The target is an anti-sigma factor antagonist: MDLSLSTRNVSGAGGDRTVVEVGGEIDVYTAPKLREQLVELVNDGSYHLVVDMEGVDFLDSTGLGVLVGGLKRVRAHEGSLRLVCNQERILKIFRITGLTKVFPIHQSVDEAVNAVD

The starting binder is a nanobody (VHH): EVQLVESGGGLVQPGGSLRLSCAASGRTSSIYVMAWYRQAPGKGRELVAGIFRNGSTNYADSVKGRFTISRDNAKNTLYLQMNSLRPEDTAVYYCAADYLEFTSGLLYNEEVYEYWGQGTLVTVSS

Structure prediction before any mutation:
């Protein structure tokens, strides 16, 4: 069970965003690492996040809860959290839980950082 | 922006009944889902029941048939009618609410709820 995380700052049409690149499996065993990363970013003042899930192989309800928690953390600072996902298997999880109405989901990082609200 | 205050807890004998209330105030029109959670001594919080804006409900298996969740939109109040109480129902009961339009699959994930009450204690004992 592996989760890889890395971050970078990217400038786009809507301003600067922090991109969190996620690879591997997001489940009960690995989701705490993602939560800690999102908490740390917000505590350090990064309120506009893009979570790049193109490398995610598995996502369960614990992982979804972490993403919702991250969204609420940035919204408390009038920020935003956008998702990048182009895998139909993972996108279906967001559809069946109703979270496609909650998260802006984009097909690529370029799309996510250049989207306007 | 939303405050939740629970009431109605107390000491009751096994087999008895209690009705819990949760009064919501503030920006209550934004609330999509409300739920009751409980936390027994030494345990984590667990979902008891949830109710969505459209009136659909969901119950933990341990309480099905004994507990009924309901909501009075005019009074902004959530209720939990607890019948046939057992010692294992002893816990602090919490009201929770959220504005995101998620489905029943996330009701069990306490991390998704933004608003929480301070809890009301229910003790079921002889």
């Amino acid at each position: 069970m592996d989760l890889s995380l890395s971050t970078r700052n990217v400038s786009g049409a809507g301003g600067d965003r922090t991109v969190v690149e996620v690879g591997g499996e997001i489940d009960v065993y690995t989701a705490p690492k993602l939560r800690e990363q999102l908490v740390e970013l917000v505590n350090d003042g990064s309120y506009h996040l893009v979570v790049d899930m193109e490398g995610v192989d598995f996502l369960d309800s614990t992982g979804l809860g972490v993403l919702v928690g991250g969204l609420k953390r940035v919204r408390a600072h009038e920020g935003s959290l956008r998702l990048v996902c182009n895998q139909e298997r993972i996108l279906k999880i967001f559809r069946i839980t109703g979270l496609t109405k909650v998260f802006p989901i984009h097909q690529s990082v370029d799309e996510a950082v250049n989207a306007v609200d | 922006e939303v405050q939740l205050v629970e009431s109605g807890g107390g000491l009751v004998q096994p087999g008895g009944s209690l009705r819990l209330s949760c009064a919501a105030s503030g920006r209550t029109s934004s609330i999509y889902v409300m739920a009751w959670y409980r936390q027994a001594p030494g345990k984590g919080r667990e979902l008891v029941a949830g109710i969505f804006r459209n009136g659909s409900t969901n119950y933990a298996d341990s309480v099905k048939g004994r507990f009924t969740i309901s909501r009075d939109n005019a009074k902004n109040t959530l209720y939990l009618q607890m019948n046939s109480l057992r010692p294992e129902d002893t816990a602090v009961y919490y009201c929770a609410a959220d504005y995101l339009e998620f489905t029943s699959g996330l009701l069990y994930n306490e991390e998704v709820y933004e608003y929480w009450g301070q809890g009301t204690l229910v003790t079921v004992s002889s």

Residues are numbered sequentially along each chain, not by an antibody scheme. The target site is mostly helical, comprising R35, S61, L64, G65, V66, V68, G69, K72, I96, T97, L99 and V102, plus G98 in a loop. All structures and binding effects here are computed predictions, not laboratory measurements.

Each mutant is made from the reference, the best design so far, and every mutation lies in the binder's CDR3 loop. The first reference is the starting nanobody, which the model cannot place on the target with confidence.

## Mutant 1: Y99K

The Y99K mutant is predicted to bind less avidly than the reference. An aromatic ring gives way to a flexible, positively charged chain. Neither design has a reliable pose, so contacts cannot explain the loss. The binder keeps Y99.

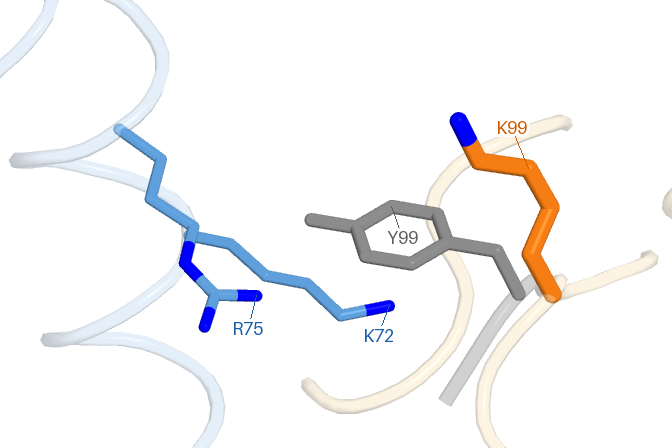
Y99K near target K72 and R75, with the old side chain gray, the new one orange and target residues blue. Only one of the repeated predictions is pictured each time, with dashes for its possible hydrogen bonds; the text counts only contacts that most of the models share.

## Mutant 2: V112W

Per the model, V112W probably lowers affinity for the target. Tryptophan is much bulkier than valine, but placement is uncertain with either residue, leaving the cause open. V112 stays.

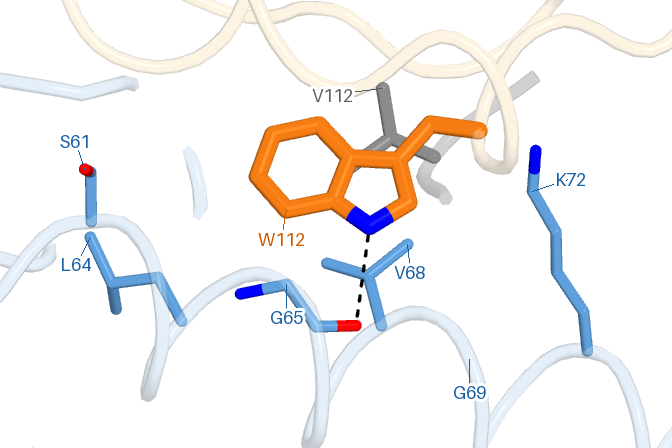
V112W with target S61, L64, G65, V68, G69 and K72.

## Mutant 3: L106F

Should L106F be adopted, the target is expected to be held more weakly. The side chain remains hydrophobic but becomes larger and flat. There is still no dependable pose to interpret, and the reference stands.

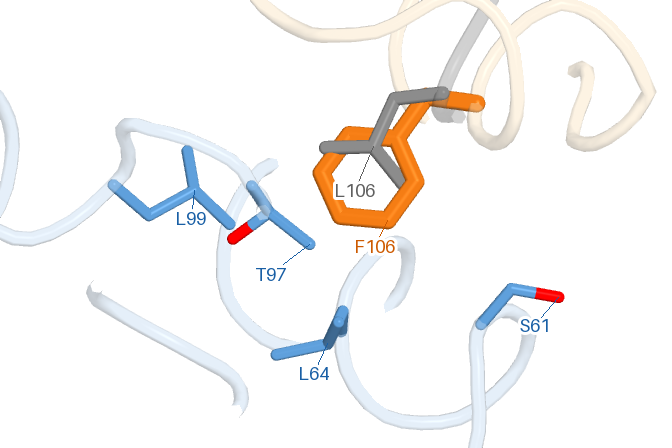
L106F with target S61, L64, T97 and L99.

## Mutant 4: N109T

The computed binding call for N109T is a large gain. The binder now takes a confident pose, with T109 just brushing target S61 and G65. So little contact hardly explains the effect; the branched threonine may instead favor a CDR3 shape that fits the site. This mutant becomes the reference.

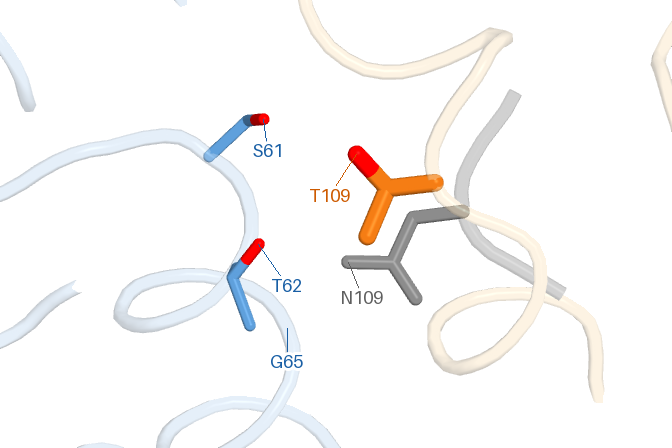
N109T with target S61, T62 and G65.

## Mutant 5: E114S

For E114S, predicted affinity is higher than that of the reference. Binder E114 only grazes target K72, whereas S114 forms a hydrogen bond with it. A short hydroxyl side chain seems better placed to meet this lysine than the longer glutamate, despite the latter's complementary charge. E114S joins N109T in the reference.

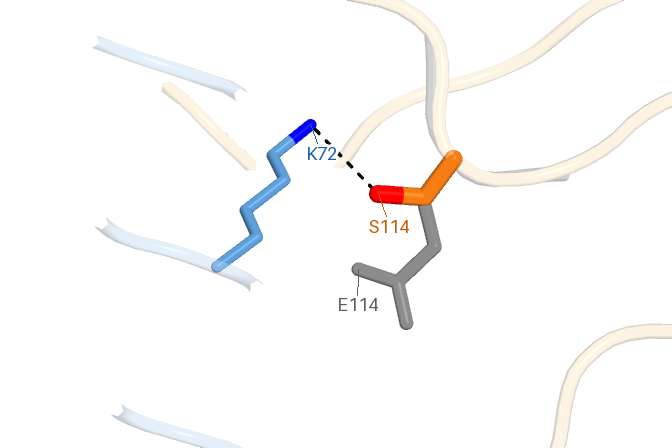
E114S with target K72.

## Mutant 6: T103L

The T103L mutant is expected to bind far less avidly than the reference. Binder T103 hydrogen-bonds to the backbone of target I96, rests against target T97 and shares a backbone-to-backbone hydrogen bond with it. Leucine has no hydroxyl to offer I96, which may be why the pose becomes uncertain. T103 is retained.

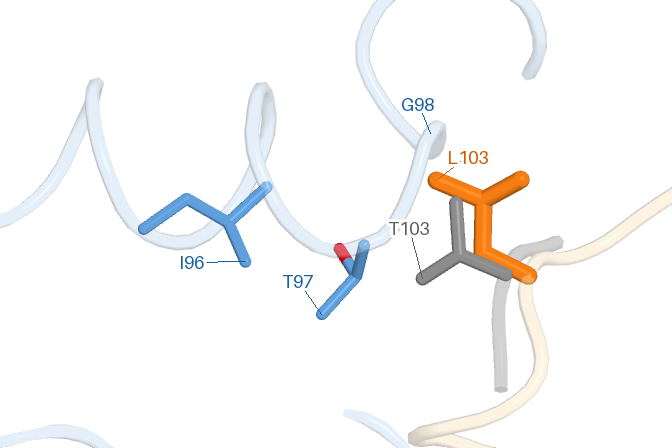
T103L with target I96, T97 and G98.

## Mutant 7: L106Y

Per the model, L106Y probably lowers affinity sharply. Binder L106 nestles against target S61, L64, T97 and L99, while the tyrosine mutant cannot be placed reliably. A long ring with a polar tip may fit poorly beside the two target leucines. The reference is unchanged.

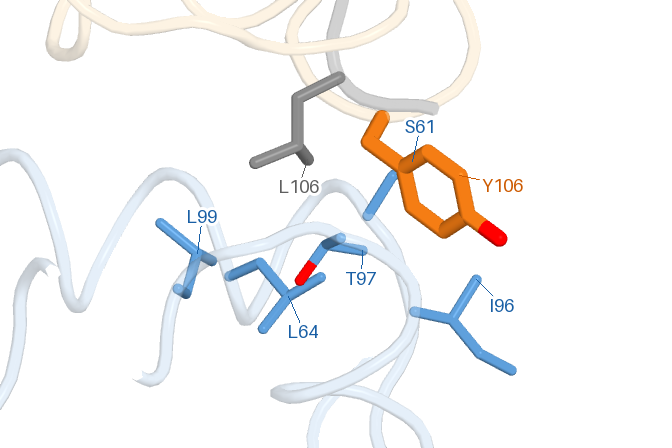
L106Y with target S61, L64, I96, T97 and L99.

## Mutant 8: T103F

With T103F, the target is predicted to be held much more weakly. The threonine's hydrogen bonds to target I96 and T97 give way to an unsettled pose. As with leucine, extra hydrophobic bulk apparently cannot replace a small polar group next to the target backbone. The mutation is dropped.

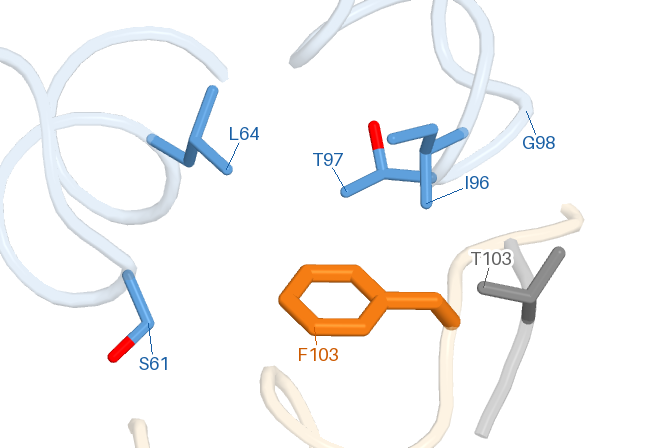
T103F with target S61, L64, I96, T97 and G98.

## Mutant 9: L106H

The modelled binding call for L106H is a large loss. Leucine's packing against target S61, L64, T97 and L99 is replaced by no dependable arrangement. Histidine is more polar, but phenylalanine also loses ground in the starting design, so this patch may prefer an aliphatic shape to a ring. L106 stays.

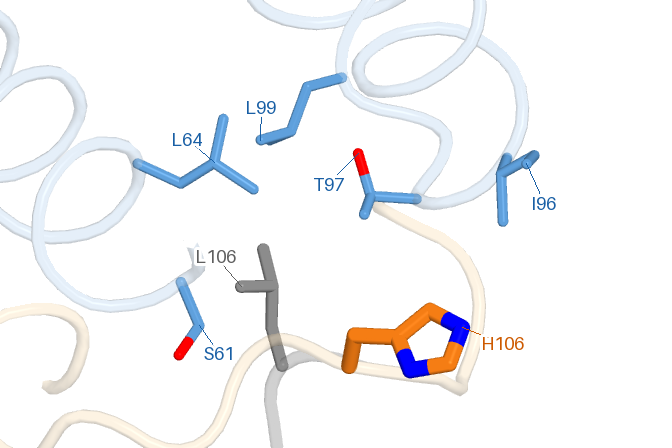
L106H with target S61, L64, I96, T97 and L99.

## Mutant 10: T103I

For T103I, computed affinity is far lower than that of the reference. Isoleucine keeps threonine's branching at the beta carbon, yet confidence in the pose disappears again. All three replacements remove the hydroxyl that can bond to the target I96 backbone. All are also larger, so size and hydrogen bonding cannot be separated. T103 remains.

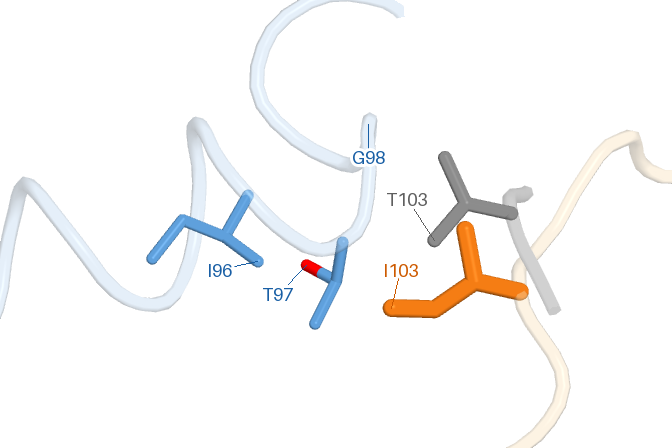
T103I with target I96, T97 and G98.

## Mutant 11: Y113K

The Y113K mutant should, by prediction, bind far less avidly than the reference. Binder Y113 makes only glancing contact with target K72, too little to explain why the mutant has no reliable pose. The ring may support the loop, or the new positive charge may repel K72. Y113 is kept.

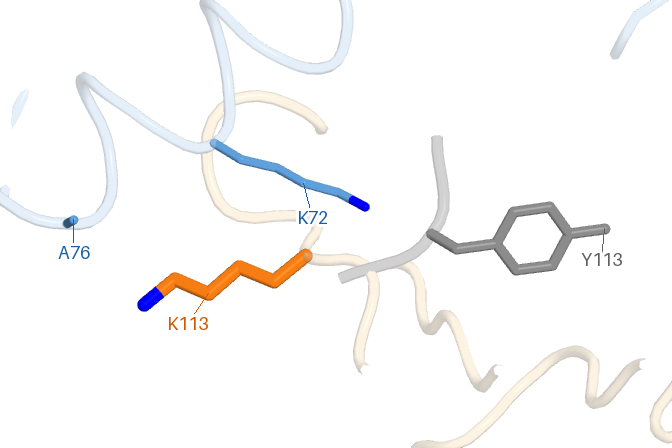
Y113K laid onto the reference pose, with target K72 and A76.

## Mutant 12: G105L

Per the model, G105L probably boosts affinity. Binder G105 has no consistent contact with the target, whereas L105 lies against target I96 and T97. The added side chain plausibly buries more nonpolar surface on the stretch that binder T103 already holds. The reference now carries G105L+N109T+E114S.

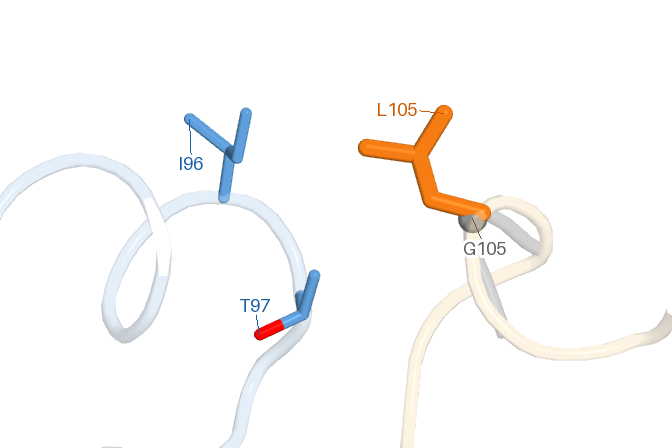
G105L with target I96 and T97.

## Mutant 13: E111Y

Should E111Y be adopted, the modelled hold on the target becomes much weaker. Binder E111 forms a salt bridge with target R35 and packs against R35, G65 and V66. Tyrosine keeps the latter two contacts and adds target T62, while binder T109 gains a hydrogen bond to the target S61 backbone. These additions apparently cannot make up for losing the charge pair with R35. E111 stays.

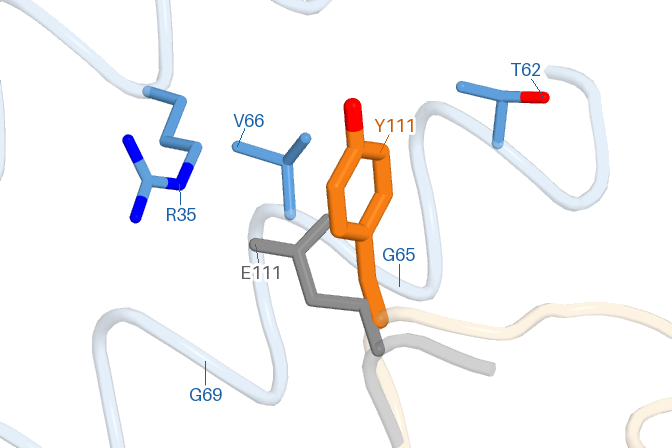
E111Y with target R35, T62, G65, V66 and G69.

## Mutant 14: E101D

The predicted binding call for E101D is a loss. Binder E101 only skims target G98, while the shorter D101 makes both a salt bridge and a backbone hydrogen bond with target K101. These contacts look favorable and do not explain the result. The binder keeps E101.

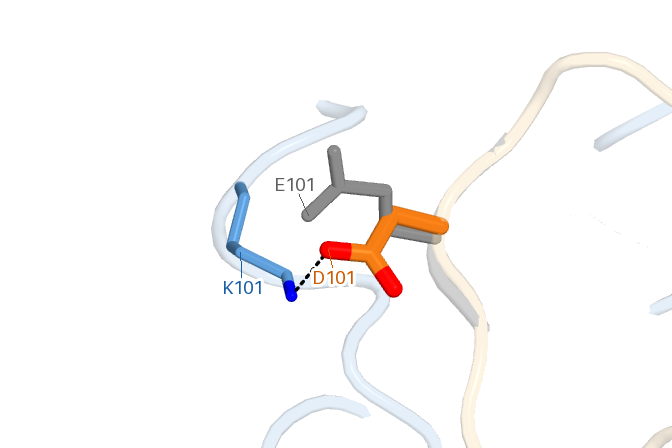
Binder E101D with target K101.

## Mutant 15: F102N

For F102N, expected affinity is far lower than that of the reference. Binder F102 touches target T97 and L99 only lightly, yet the small, polar asparagine leaves the pose undetermined. The ring may help organize CDR3, a role its target contacts would not reveal. F102 is retained.

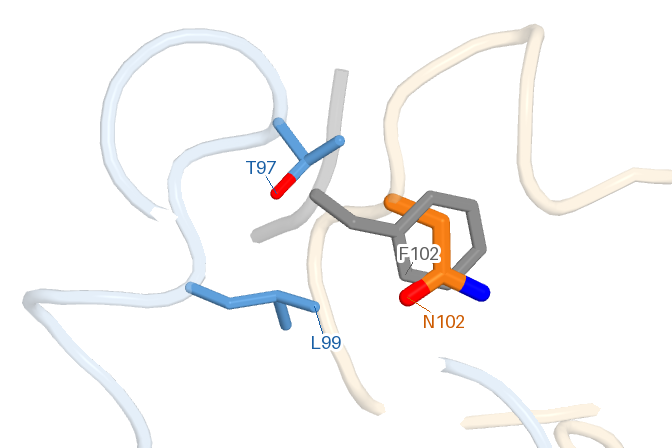
F102N with target T97 and L99.

## Mutant 16: Y99R

The Y99R mutant is predicted to bind far less avidly than the reference. Binder Y99 leans on target K72, whereas arginine finds no stable target contact. Binder T103 gains a hydrogen bond to the target T97 backbone, without offsetting the loss. Together with Y99K, this suggests that a ring suits the neighborhood of K72 better than another positive charge. The reference stands.

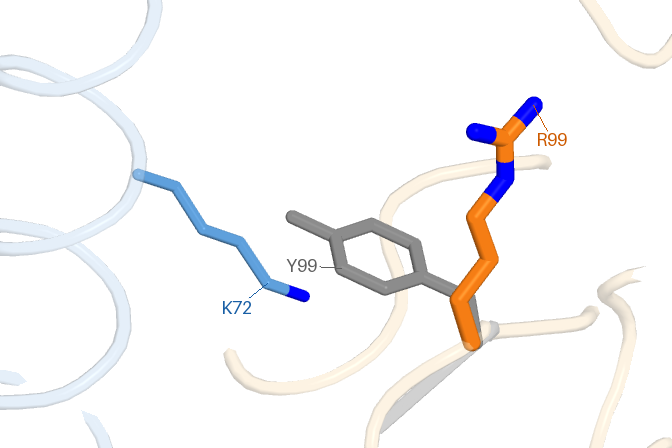
Y99R with target K72.

## The resulting design

The best design overall is G105L+N109T+E114S, which has a confidently modelled interface and is predicted to bind far better than the start.

Its sequence is: EVQLVESGGGLVQPGGSLRLSCAASGRTSSIYVMAWYRQAPGKGRELVAGIFRNGSTNYADSVKGRFTISRDNAKNTLYLQMNSLRPEDTAVYYCAADYLEFTSLLLYTEEVYSYWGQGTLVTVSS

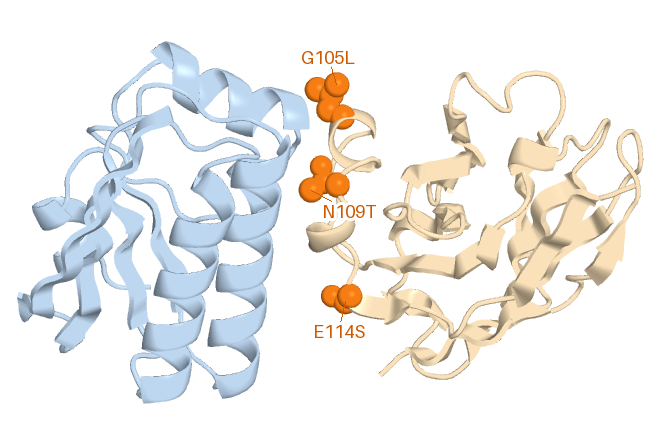
The final complex, with the target pale blue, the binder pale orange and the side chains changed by G105L+N109T+E114S as orange spheres.

## What the target wants

The predictions favor a CDR3 that engages three parts of the site. Around target K72, binder D98 supplies a salt bridge, S114 a hydrogen bond, V112 a backbone hydrogen bond, and Y99 and L100 packing. Binder L100 and V112 also cover target V102 and V68, respectively. Here the model prefers serine to glutamate at binder position 114, valine to tryptophan at 112, and tyrosine to a positive charge at 99 and 113.

Around target I96, T97, L99 and L64, the predictions favor a small hydroxyl-bearing threonine at binder position 103 and aliphatic leucines at 105 and 106. At target R35, they favor an acidic partner, binder E111.

Binder T109 and F102 are strongly preferred over asparagine despite their light contacts, possibly because they shape the loop. The predictions argue against larger hydrophobic residues at binder position 103, rings at 106, shortening the glutamate at 101, and trading the salt bridge at 111 for aromatic packing.